Side-chain swaps in a nanobody designed against a DUF2513 protein

Our target was a DUF2513 domain-containing protein from Parolsenella catena.

The target sequence: MKRDLDLVRMILLEAEEADGRLDLSRFVDASHSLDLLGFHAAMMADAGLVDAEVGHAMGGRCSSVTVNRLTWAGEDYLDAIRSDTVWQRVKAAMRDTVGDTALSVVKEAGLALSLSLIKAKLGV

The starting nanobody, numbered sequentially like the target: QVQLVESGGGLVQAGGSLRLSCAASGSISSASKVGWYRQAPGKQRELVAAIYSPGFTTYADSVKGRFTLSRDNAKNTVYLQMNSLKPEDTAVYYCNVRIDGNYWGQGTQVTVSS

Predicted complex (target, then binder):
Amino acid sequence: MKRDLDLVRMILLEAEEADGRLDLSRFVDASHSLDLLGFHAAMMADAGLVDAEVGHAMGGRCSSVTVNRLTWAGEDYLDAIRSDTVWQRVKAAMRDTVGDTALSVVKEAGLALSLSLIKAKLGV
Amino acid sequence: QVQLVESGGGLVQAGGSLRLSCAASGSISSASKVGWYRQAPGKQRELVAAIYSPGFTTYADSVKGRFTLSRDNAKNTVYLQMNSLKPEDTAVYYCNVRIDGNYWGQGTQVTVSS
């Protein structure tokens, strides 16, 4: 399974808005399995973005996925790419770049674009 | 800043259908969430259906198989097709768009008579 940064951002946004723990099973549909969501939650936890619990059934398939909260680093990452305008520009820049982009580079790109937009509004 | 205007609510007999529309004042193609919530008297507002930016579509268990959420990005409009309506579906339905914050419509009343 391949890392989907749009899915990562959606999970962060939903988890931040949730009143308590976020059950990712509600996002399962014909195109998005619980295994896919569990894979992402586990990777996000490994990256230090969230505190998550991923359960597995007999045979190793994902049976449950819960995001308990965002970590401090998860909030920092989300803040860098929270703006829909910034996020669309970051994604466009990544499409023009050869190969996959590390989360740290995505975060730095988001921060740089956010600062540029603030400077434009301030007339500097 | 996005303004949302709902339409299509009304009175309908059980088993009937309604189609709710929500027109946005600007582009919603980049929104991280578009969807519908509802609030019955004395109850908390609840999610009915939502489309999330990665392409996820979520439905409340009580409406699965009966309601269909769709959107037309060219018209900046979100639709909720409601079939096989039940008295329990009676509520004010609110359009919701998350695009640099959450925006809400004024609500449209749906009343299902038995």
């Amino acid at each position: 399974m391949k890392r989907d940064l749009d899915l990562v951002r959606m999970i962060l946004l939903e988890a931040e808005e949730a009143d308590g723990r976020l059950d990712l099973s509600r996002f399962v549909d014909a195109s998005h399995s619980l295994d896919l969501l569990g894979f992402h939650a586990a990777m996000m936890a490994d990256a230090g973005l969230v505190d998550a619990e991923v359960g597995h059934a007999m045979g190793g398939r994902c049976s449950s996925v819960t995001v308990n909260r965002l970590t401090w680093a998860g909030e920092d990452y989300l803040d860098a790419i929270r703006s829909d305008t910034v996020w669309q520009r970051v994604k466009a820049a990544m499409r023009d770049t050869v190969g996959d982009t590390a989360l740290s580079v995505v975060k730095e790109a988001g921060l740089a674009l956010s600062l540029s937009l603030i400077k434009a509004k301030l007339g500097v | 800043q996005v303004q949302l205007v709902e339409s299509g609510g009304g009175l309908v007999q059980a088993g009937g259908s309604l189609r709710l529309s929500c027109a946005a004042s600007g582009s919603i193609s980049s929104a991280s969430k578009v969807g519908w919530y509802r609030q019955a008297p004395g109850k908390q507002r609840e999610l009915v259906a939502a489309i999330y930016s990665p392409g996820f579509t979520t439905y409340a268990d009580s409406v699965k198989g009966r309601f269909t959420l769709s959107r037309d990005n060219a018209k900046n409009t979100v639709y909720l097709q409601m079939n096989s309506l039940k008295p329990e579906d009676t509520a004010v339905y609110y359009c919701n768009v998350r695009i640099d914050g959450n925006y809400w419509g004024q609500g449209t009343q749906v009343t299902v008579s038995s």

All structures and binding outcomes here were computed, and none was measured.

The first mutant changed the binder's arginine 98 to tyrosine and aspartate 100 to phenylalanine, both in CDR3. Arg98 had formed salt bridges with the target's Glu14 and Glu17, while Asp100 had hydrogen bonded with the target's Asp84 through backbone atoms. After these swaps, the predicted affinity was far lower, and no reliable binding pose emerged. Aromatic rings probably suited this charged surface poorly, though we could not separate the two effects.

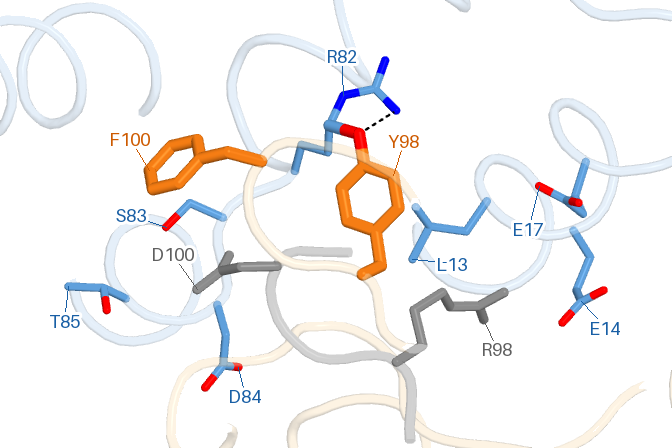
Arginine 98 to tyrosine and aspartate 100 to phenylalanine near the target's Glu14, Glu17 and Asp84, with old side chains gray, new ones orange and target residues blue. In every panel, a dashed line is a polar contact in that particular model; the description keeps to bonds found in a majority of the models.

Back on the starting design, CDR2 had tyrosine 52 changed to valine. The tyrosine had rested against the target's Met10, Glu14 and Phe27. When valine was introduced, predicted binding weakened. Val52 kept Met10 and Phe27 but no longer reached Glu14, which the binder's Lys33 now touched, and the binder's Ser30 left the target's Gln88. The smaller side chain may have covered this patch less well in this setting.

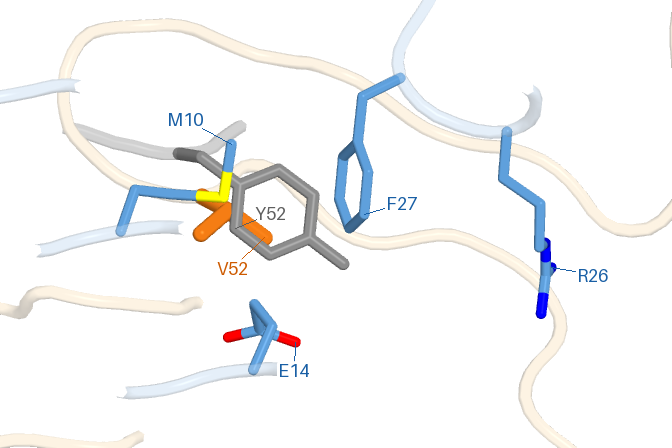
Tyrosine 52 to valine, with the target's Met10, Glu14, Arg26 and Phe27.

Next came proline 54 to tyrosine, also in CDR2, where the proline had nestled against the target's Asp6, Leu7 and Met10. If this swap was made, binding was predicted to be much poorer. The model could not place the binder with confidence. Proline is compact and restricts the backbone, so tyrosine may have crowded the site or loosened the loop.

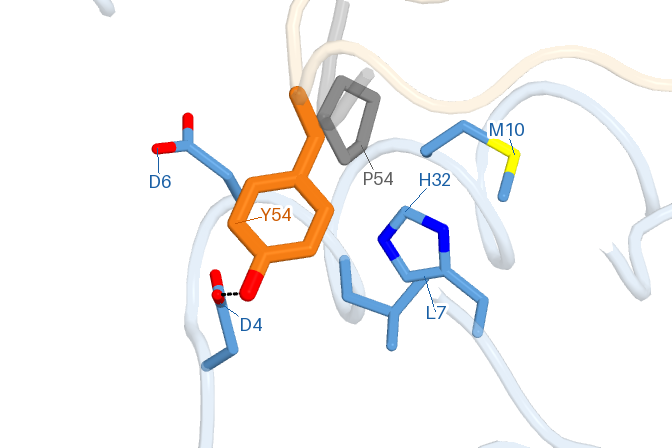
Proline 54 to tyrosine, with the target's Asp6, Leu7 and Met10.

The following mutant paired phenylalanine 56 to asparagine, in CDR2, with arginine 98 to methionine. Phe56 had lain among the target's Leu7, Met10, Phe27, His32 and Leu37, and Arg98 had bridged the two glutamates. With both swaps in place, the binder appeared in the model to fall far short of the best design so far, and its pose was uncertain. A polar group on a greasy patch and a lost positive charge were both plausible causes.

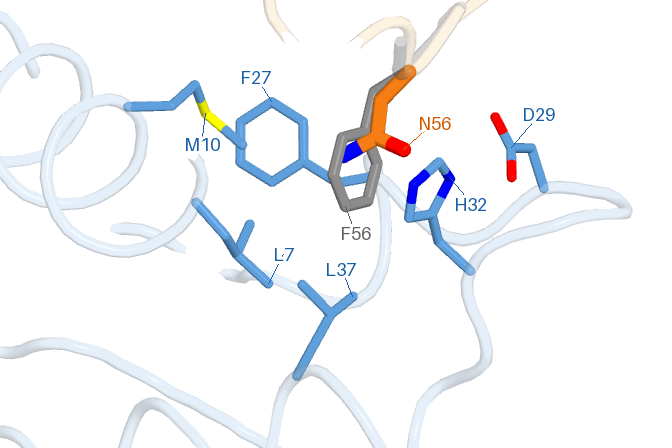
Phenylalanine 56 to asparagine, laid onto the earlier design's pose, with the target's Leu7, Met10, Phe27, His32 and Leu37.

Then we had isoleucine 99 to asparagine, at a CDR3 position that had leaned on the target's Asp84. After this swap, the computed affinity was lower. Asn99 only grazed Asp84, and the binder's Asp100 lost one of its backbone hydrogen bonds there. The binder's Pro54 and Phe56 also lost the target's Met10 and Leu37, respectively. Isoleucine's branched bulk may have helped seat the loop.

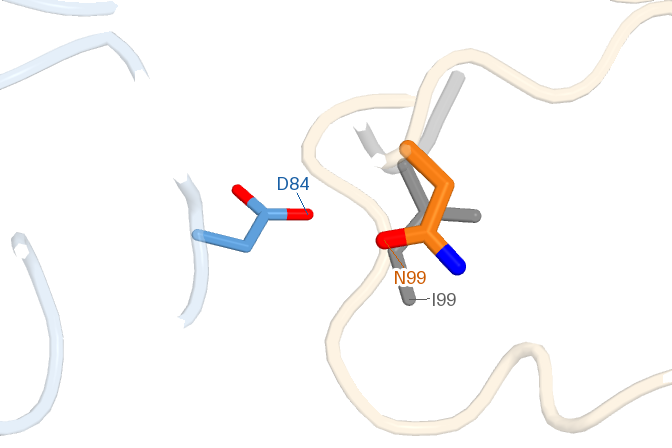
Isoleucine 99 to asparagine, with the target's Asp84.

In CDR1 the swap was serine 32 to alanine. This serine had only brushed the target's Arg9, Leu13 and Asp84. When alanine was introduced, predicted binding weakened sharply, leaving no dependable pose. Such light contacts did not explain the result; perhaps the hydroxyl supported the loop's own shape.

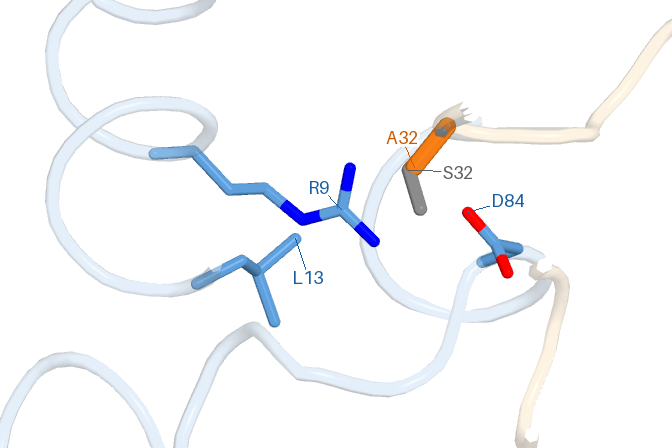
Serine 32 to alanine, laid onto the earlier design's pose, with the target's Arg9, Leu13 and Asp84.

Another mutant combined serine 30 to aspartate, in CDR1, with tyrosine 52 to phenylalanine. Ser30 had touched the target's Gln88, and Tyr52 its Met10, Glu14 and Phe27. If both swaps were made, binding was expected to be comparable. Phe52 kept all three partners, suggesting that the hydroxyl was dispensable, while Asp30 merely skimmed the target's Asp84. The binder's Arg98 and Ile99 lost some packing. We stayed with the starting design.

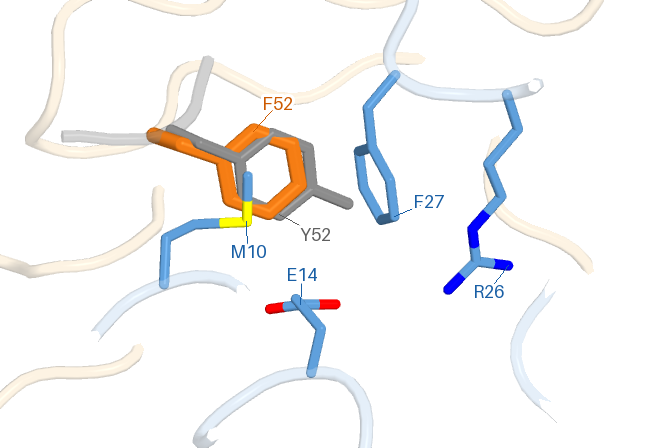
Tyrosine 52 to phenylalanine, with the target's Met10, Glu14, Arg26 and Phe27.

Now consider serine 53 to phenylalanine, at a CDR2 position that had scarcely reached the target's Arg9. With phenylalanine in place, the binder appeared in the model to match the best design so far. The ring found the target's Gln88 and the binder's Phe56 picked up Asp29, but contacts with Met10 and Leu37 fell away. Gains and losses may have cancelled, and the swap was not kept.

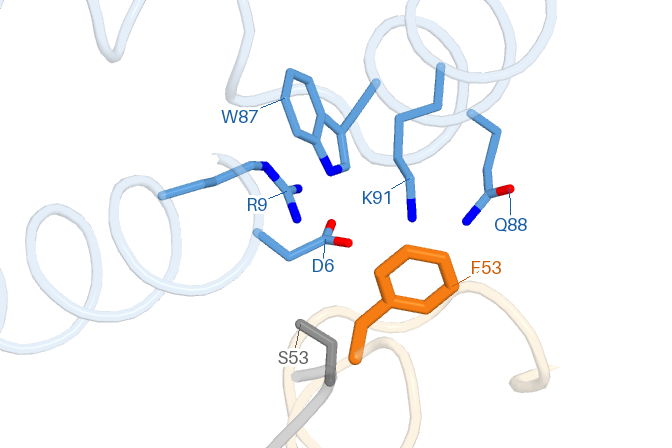
Serine 53 to phenylalanine, with the target's Arg9, Trp87 and Gln88.

Further along CDR2 came phenylalanine 56 to tyrosine together with threonine 57 to lysine. Phe56 had occupied the hydrophobic patch, and the backbone of Thr57 had hydrogen bonded to the target's Asp29. After these swaps, the predicted affinity was about the same. Tyr56 held the target's Leu7, Met10 and His32 but lost Phe27 and Leu37, and Lys57 hardly met Asp29. The binder's Lys33 also lost its salt bridge to the target's Glu17. The contacts did not explain why these losses cost so little, and neither swap went forward.

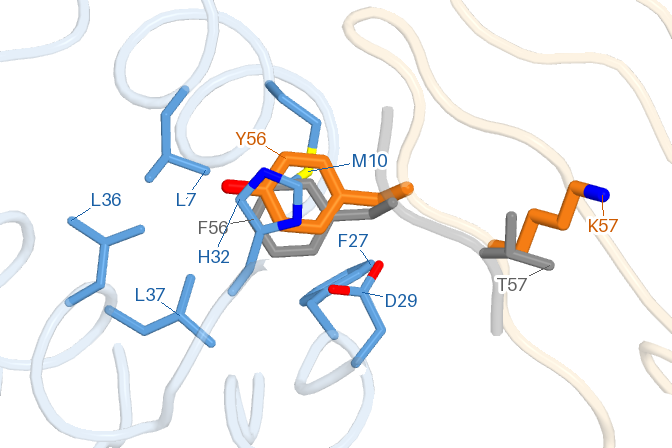
Phenylalanine 56 to tyrosine and threonine 57 to lysine, with the target's Leu7, Met10, Phe27, Asp29 and His32.

In CDR3, asparagine 102 to arginine replaced a residue that had hydrogen bonded to the target's Glu17. When arginine was introduced, predicted binding was essentially unchanged. Arg102 lay against Glu17 without forming a salt bridge, and the binder's Ile99 slipped off Asp84. A positive charge near an acid was apparently not enough, so the asparagine stayed.

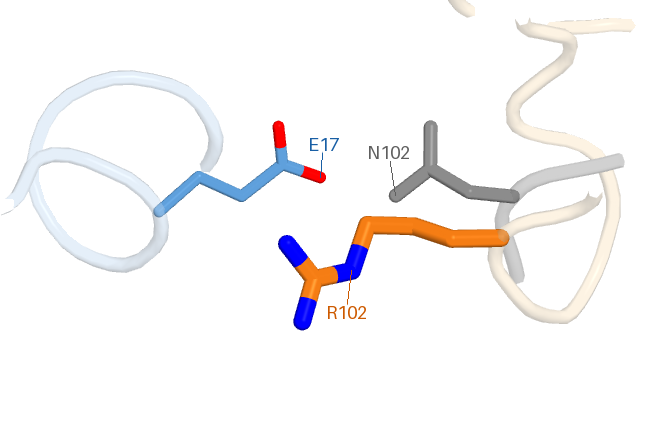
Asparagine 102 to arginine, with the target's Glu17.

Then came lysine 33 to arginine in CDR1. The lysine had made a salt bridge with the target's Glu17. If this swap was made, binding was predicted to be better. Arg33 bridged both Glu14 and Glu17, while the binder's Arg98 kept its own bridges despite losing some packing on Glu17. Arginine's broad guanidinium group probably spanned the two acids more readily than lysine's single amine. This mutant became the best design so far.

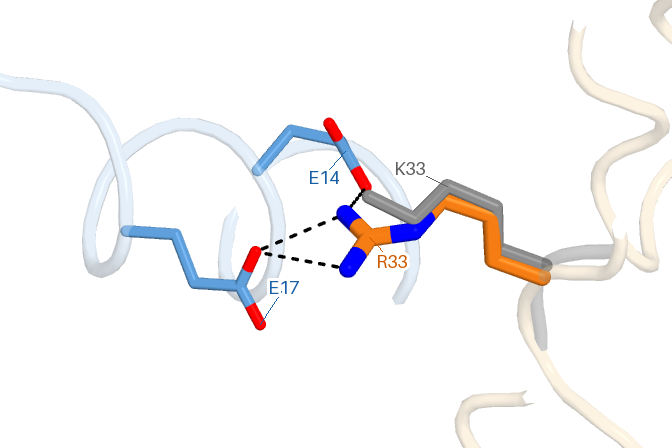
Lysine 33 to arginine, with the target's Glu14 and Glu17.

On that background we saw arginine 98 to glycine. Here Arg98 had touched the target's Leu13 as well as bridging Glu14 and Glu17. With glycine in place, the binder appeared in the model to do far worse than the best design so far, and no trustworthy pose was found. Since this swap came alone, it pointed to Arg98 itself. Arg33 apparently could not make up for the lost charge and packing, and glycine may also have slackened the loop.

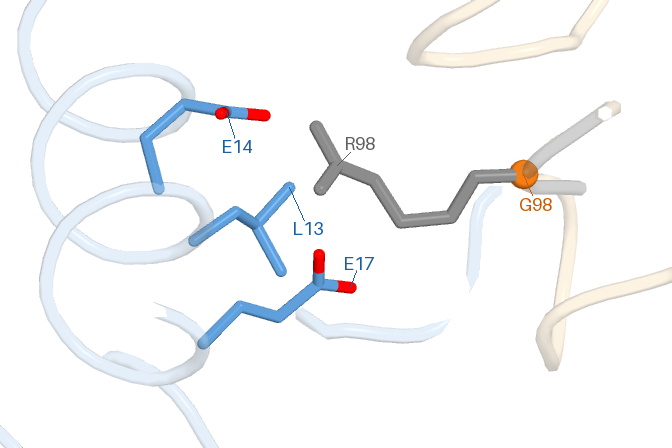
Arginine 98 to glycine, laid onto the earlier design's pose, with the target's Leu13, Glu14 and Glu17.

The next swap, proline 54 to leucine, returned to the site against the target's Asp6, Leu7 and Met10. After it, the predicted affinity was lower. Leu54 kept all three partners, although the binder's Ser30 lost the target's Gln88. Local contacts therefore told us little. Taken with the tyrosine result, this suggested that proline's compact shape or backbone restraint mattered.

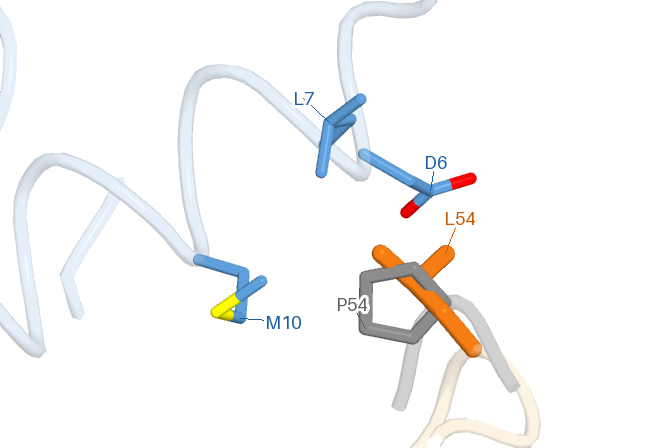
Proline 54 to leucine, with the target's Asp6, Leu7 and Met10.

Arginine 33 to tyrosine then replaced the CDR1 side chain bridging the target's Glu14 and Glu17. When tyrosine was introduced, predicted binding was greatly weakened. Tyr33 made only glancing contact with Glu14, and the pose shifted. CDR1 gained contacts with the target's Leu13, Arg82 and Asp84 but left Gln88, while the binder's Tyr52 lost Phe27 and Pro54 lost Met10. A positive charge here probably helped hold the binder in register.

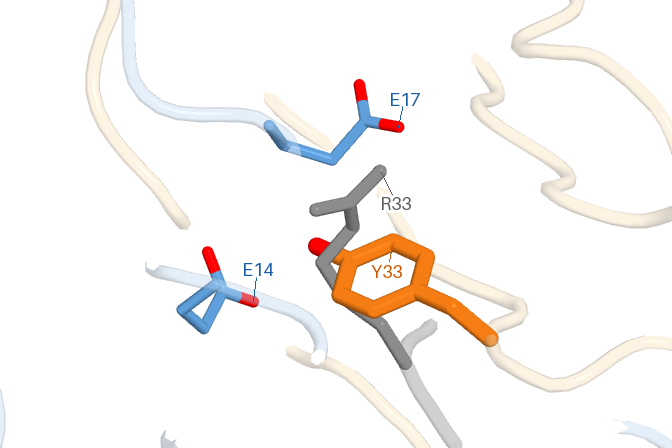
Arginine 33 to tyrosine, with the target's Glu14 and Glu17.

Another CDR2 mutant joined serine 53 to glutamine with phenylalanine 56 to leucine. Ser53 had just skirted the target's Asp6 and Arg9, and Phe56 had covered its Leu7, Met10, Phe27, His32 and Leu37. If both swaps were made, binding was expected to be better. Gln53 hydrogen bonded to Arg9, Leu56 retained Met10, Phe27 and His32, and the binder's Thr57 regained its backbone hydrogen bond to Asp29. Longer polar reach and a smaller hydrophobic side chain could each have helped, so neither earned sole credit. Both joined Arg33 in the best design so far.

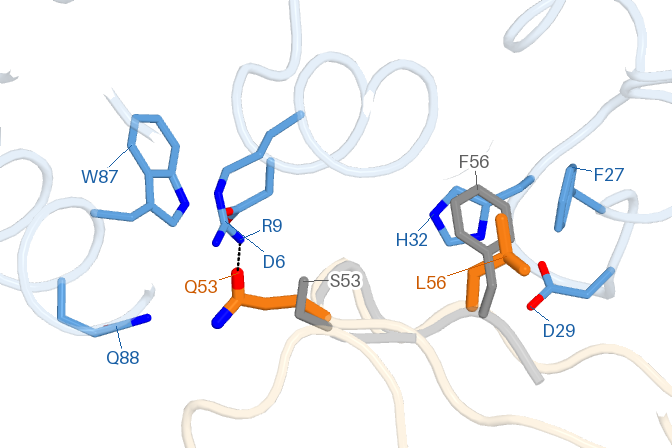
Phenylalanine 56 to leucine and serine 53 to glutamine, with the target's Arg9, Phe27, Asp29 and His32.

From there came serine 32 to threonine, at the CDR1 position lightly touching the target's Arg9, Leu13 and Asp84. With threonine in place, the binder appeared in the model to underperform the best design so far. Thr32 pressed on Leu13, but the binder's Ser30 lost Gln88, Ile99 lost Asp84, and Asp100 lost a hydrogen bond to the target's Ser83. Recalling alanine, we might infer that this spot needed a hydroxyl yet had little room for an extra methyl.

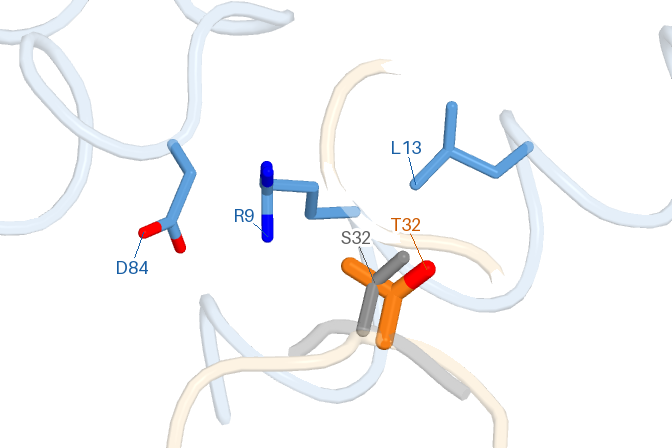
Serine 32 to threonine, with the target's Arg9, Leu13 and Asp84.

Tyrosine 52 to valine then reappeared, alongside glutamine 53 to serine. Tyr52 had contacted the target's Met10, Glu14 and Phe27, and Gln53 had bonded to its Arg9. After these swaps, the computed affinity was about the same. Val52 again missed Glu14, Ser53 touched Met10 instead of bonding to Arg9, and the binder's Pro54 lost Leu7 and Met10. The contacts did not account for this tolerance, but the cost of valine seemed to depend on its neighbors, perhaps including Arg33, which now engaged Glu14. Neither swap was kept.

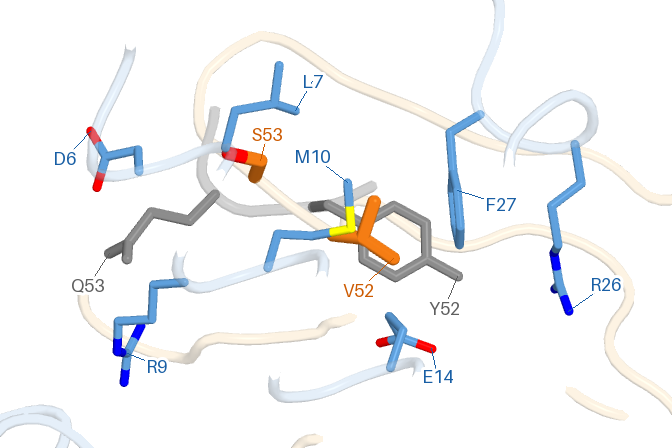
Tyrosine 52 to valine and glutamine 53 to serine, with the target's Arg9, Met10, Glu14 and Phe27.

In CDR1, serine 30 to arginine altered the residue resting on the target's Gln88. When arginine was introduced, predicted binding was left essentially unchanged. Arg30 rested on Gln88 too and made no salt bridge. As with aspartate earlier, the position seemed indifferent to charge, and serine remained.

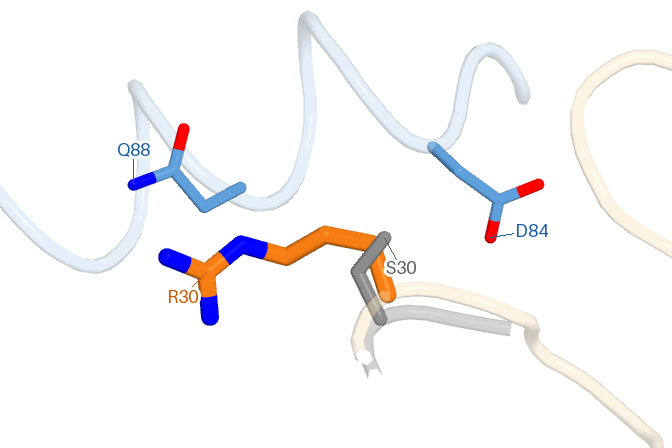
Serine 30 to arginine, with the target's Asp84 and Gln88.

We then had alanine 31 to threonine, in CDR1, with tyrosine 52 to arginine. Ala31 had only grazed the target's Asp84, while Tyr52 had covered Met10, Glu14 and Phe27. If both swaps were made, binding was predicted to be far poorer. The model settled on no convincing pose. Arginine may have put an unwelcome charge against Met10 and Phe27, or threonine may have crowded CDR1; we could not tell which.

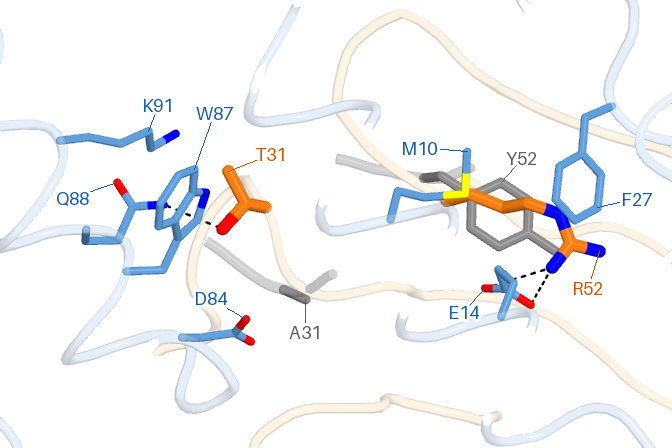
Tyrosine 52 to arginine and alanine 31 to threonine, with the target's Met10, Glu14, Phe27 and Asp84.

The best design overall therefore carried lysine 33 to arginine, serine 53 to glutamine and phenylalanine 56 to leucine. It was predicted to bind far better than the starting nanobody, with a confidently modelled interface.

Its sequence: QVQLVESGGGLVQAGGSLRLSCAASGSISSASRVGWYRQAPGKQRELVAAIYQPGLTTYADSVKGRFTLSRDNAKNTVYLQMNSLKPEDTAVYYCNVRIDGNYWGQGTQVTVSS

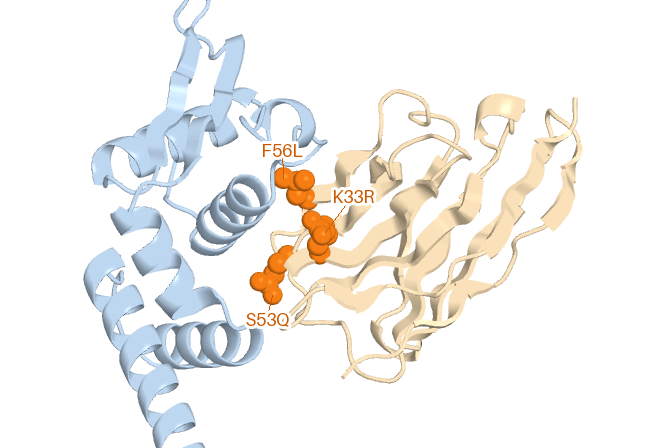
The whole final complex, with the target pale blue, the binder pale orange and side chains that differ from the start as orange spheres.

So what did this target want? At its Glu14 and Glu17, the predictions favored arginines at binder positions 33 and 98. Over its patch around Leu7, Met10 and Phe27, they favored proline at 54 and uncharged, largely hydrophobic side chains at 52 and 56, with an aromatic ring the safer choice at 52. Leu56 did well together with Gln53, which reached the target's Arg9. Near the target's Asp84, they favored the binder's Ser32 and Ile99. The binder's Thr57, Thr58 and Asp100 supplied backbone-mediated hydrogen bonds to the target's Asp29, Arg26 and Asp84, respectively, though none was tested alone.

The predictions argued against removing either arginine's charge, replacing Pro54 with something bulkier, changing Ser32 even modestly, or putting asparagine at 99. Less firmly, because those swaps came in pairs, they warned against asparagine at 56 and arginine at 52. Binder positions 30 and 102 tolerated added charge, with no predicted gain.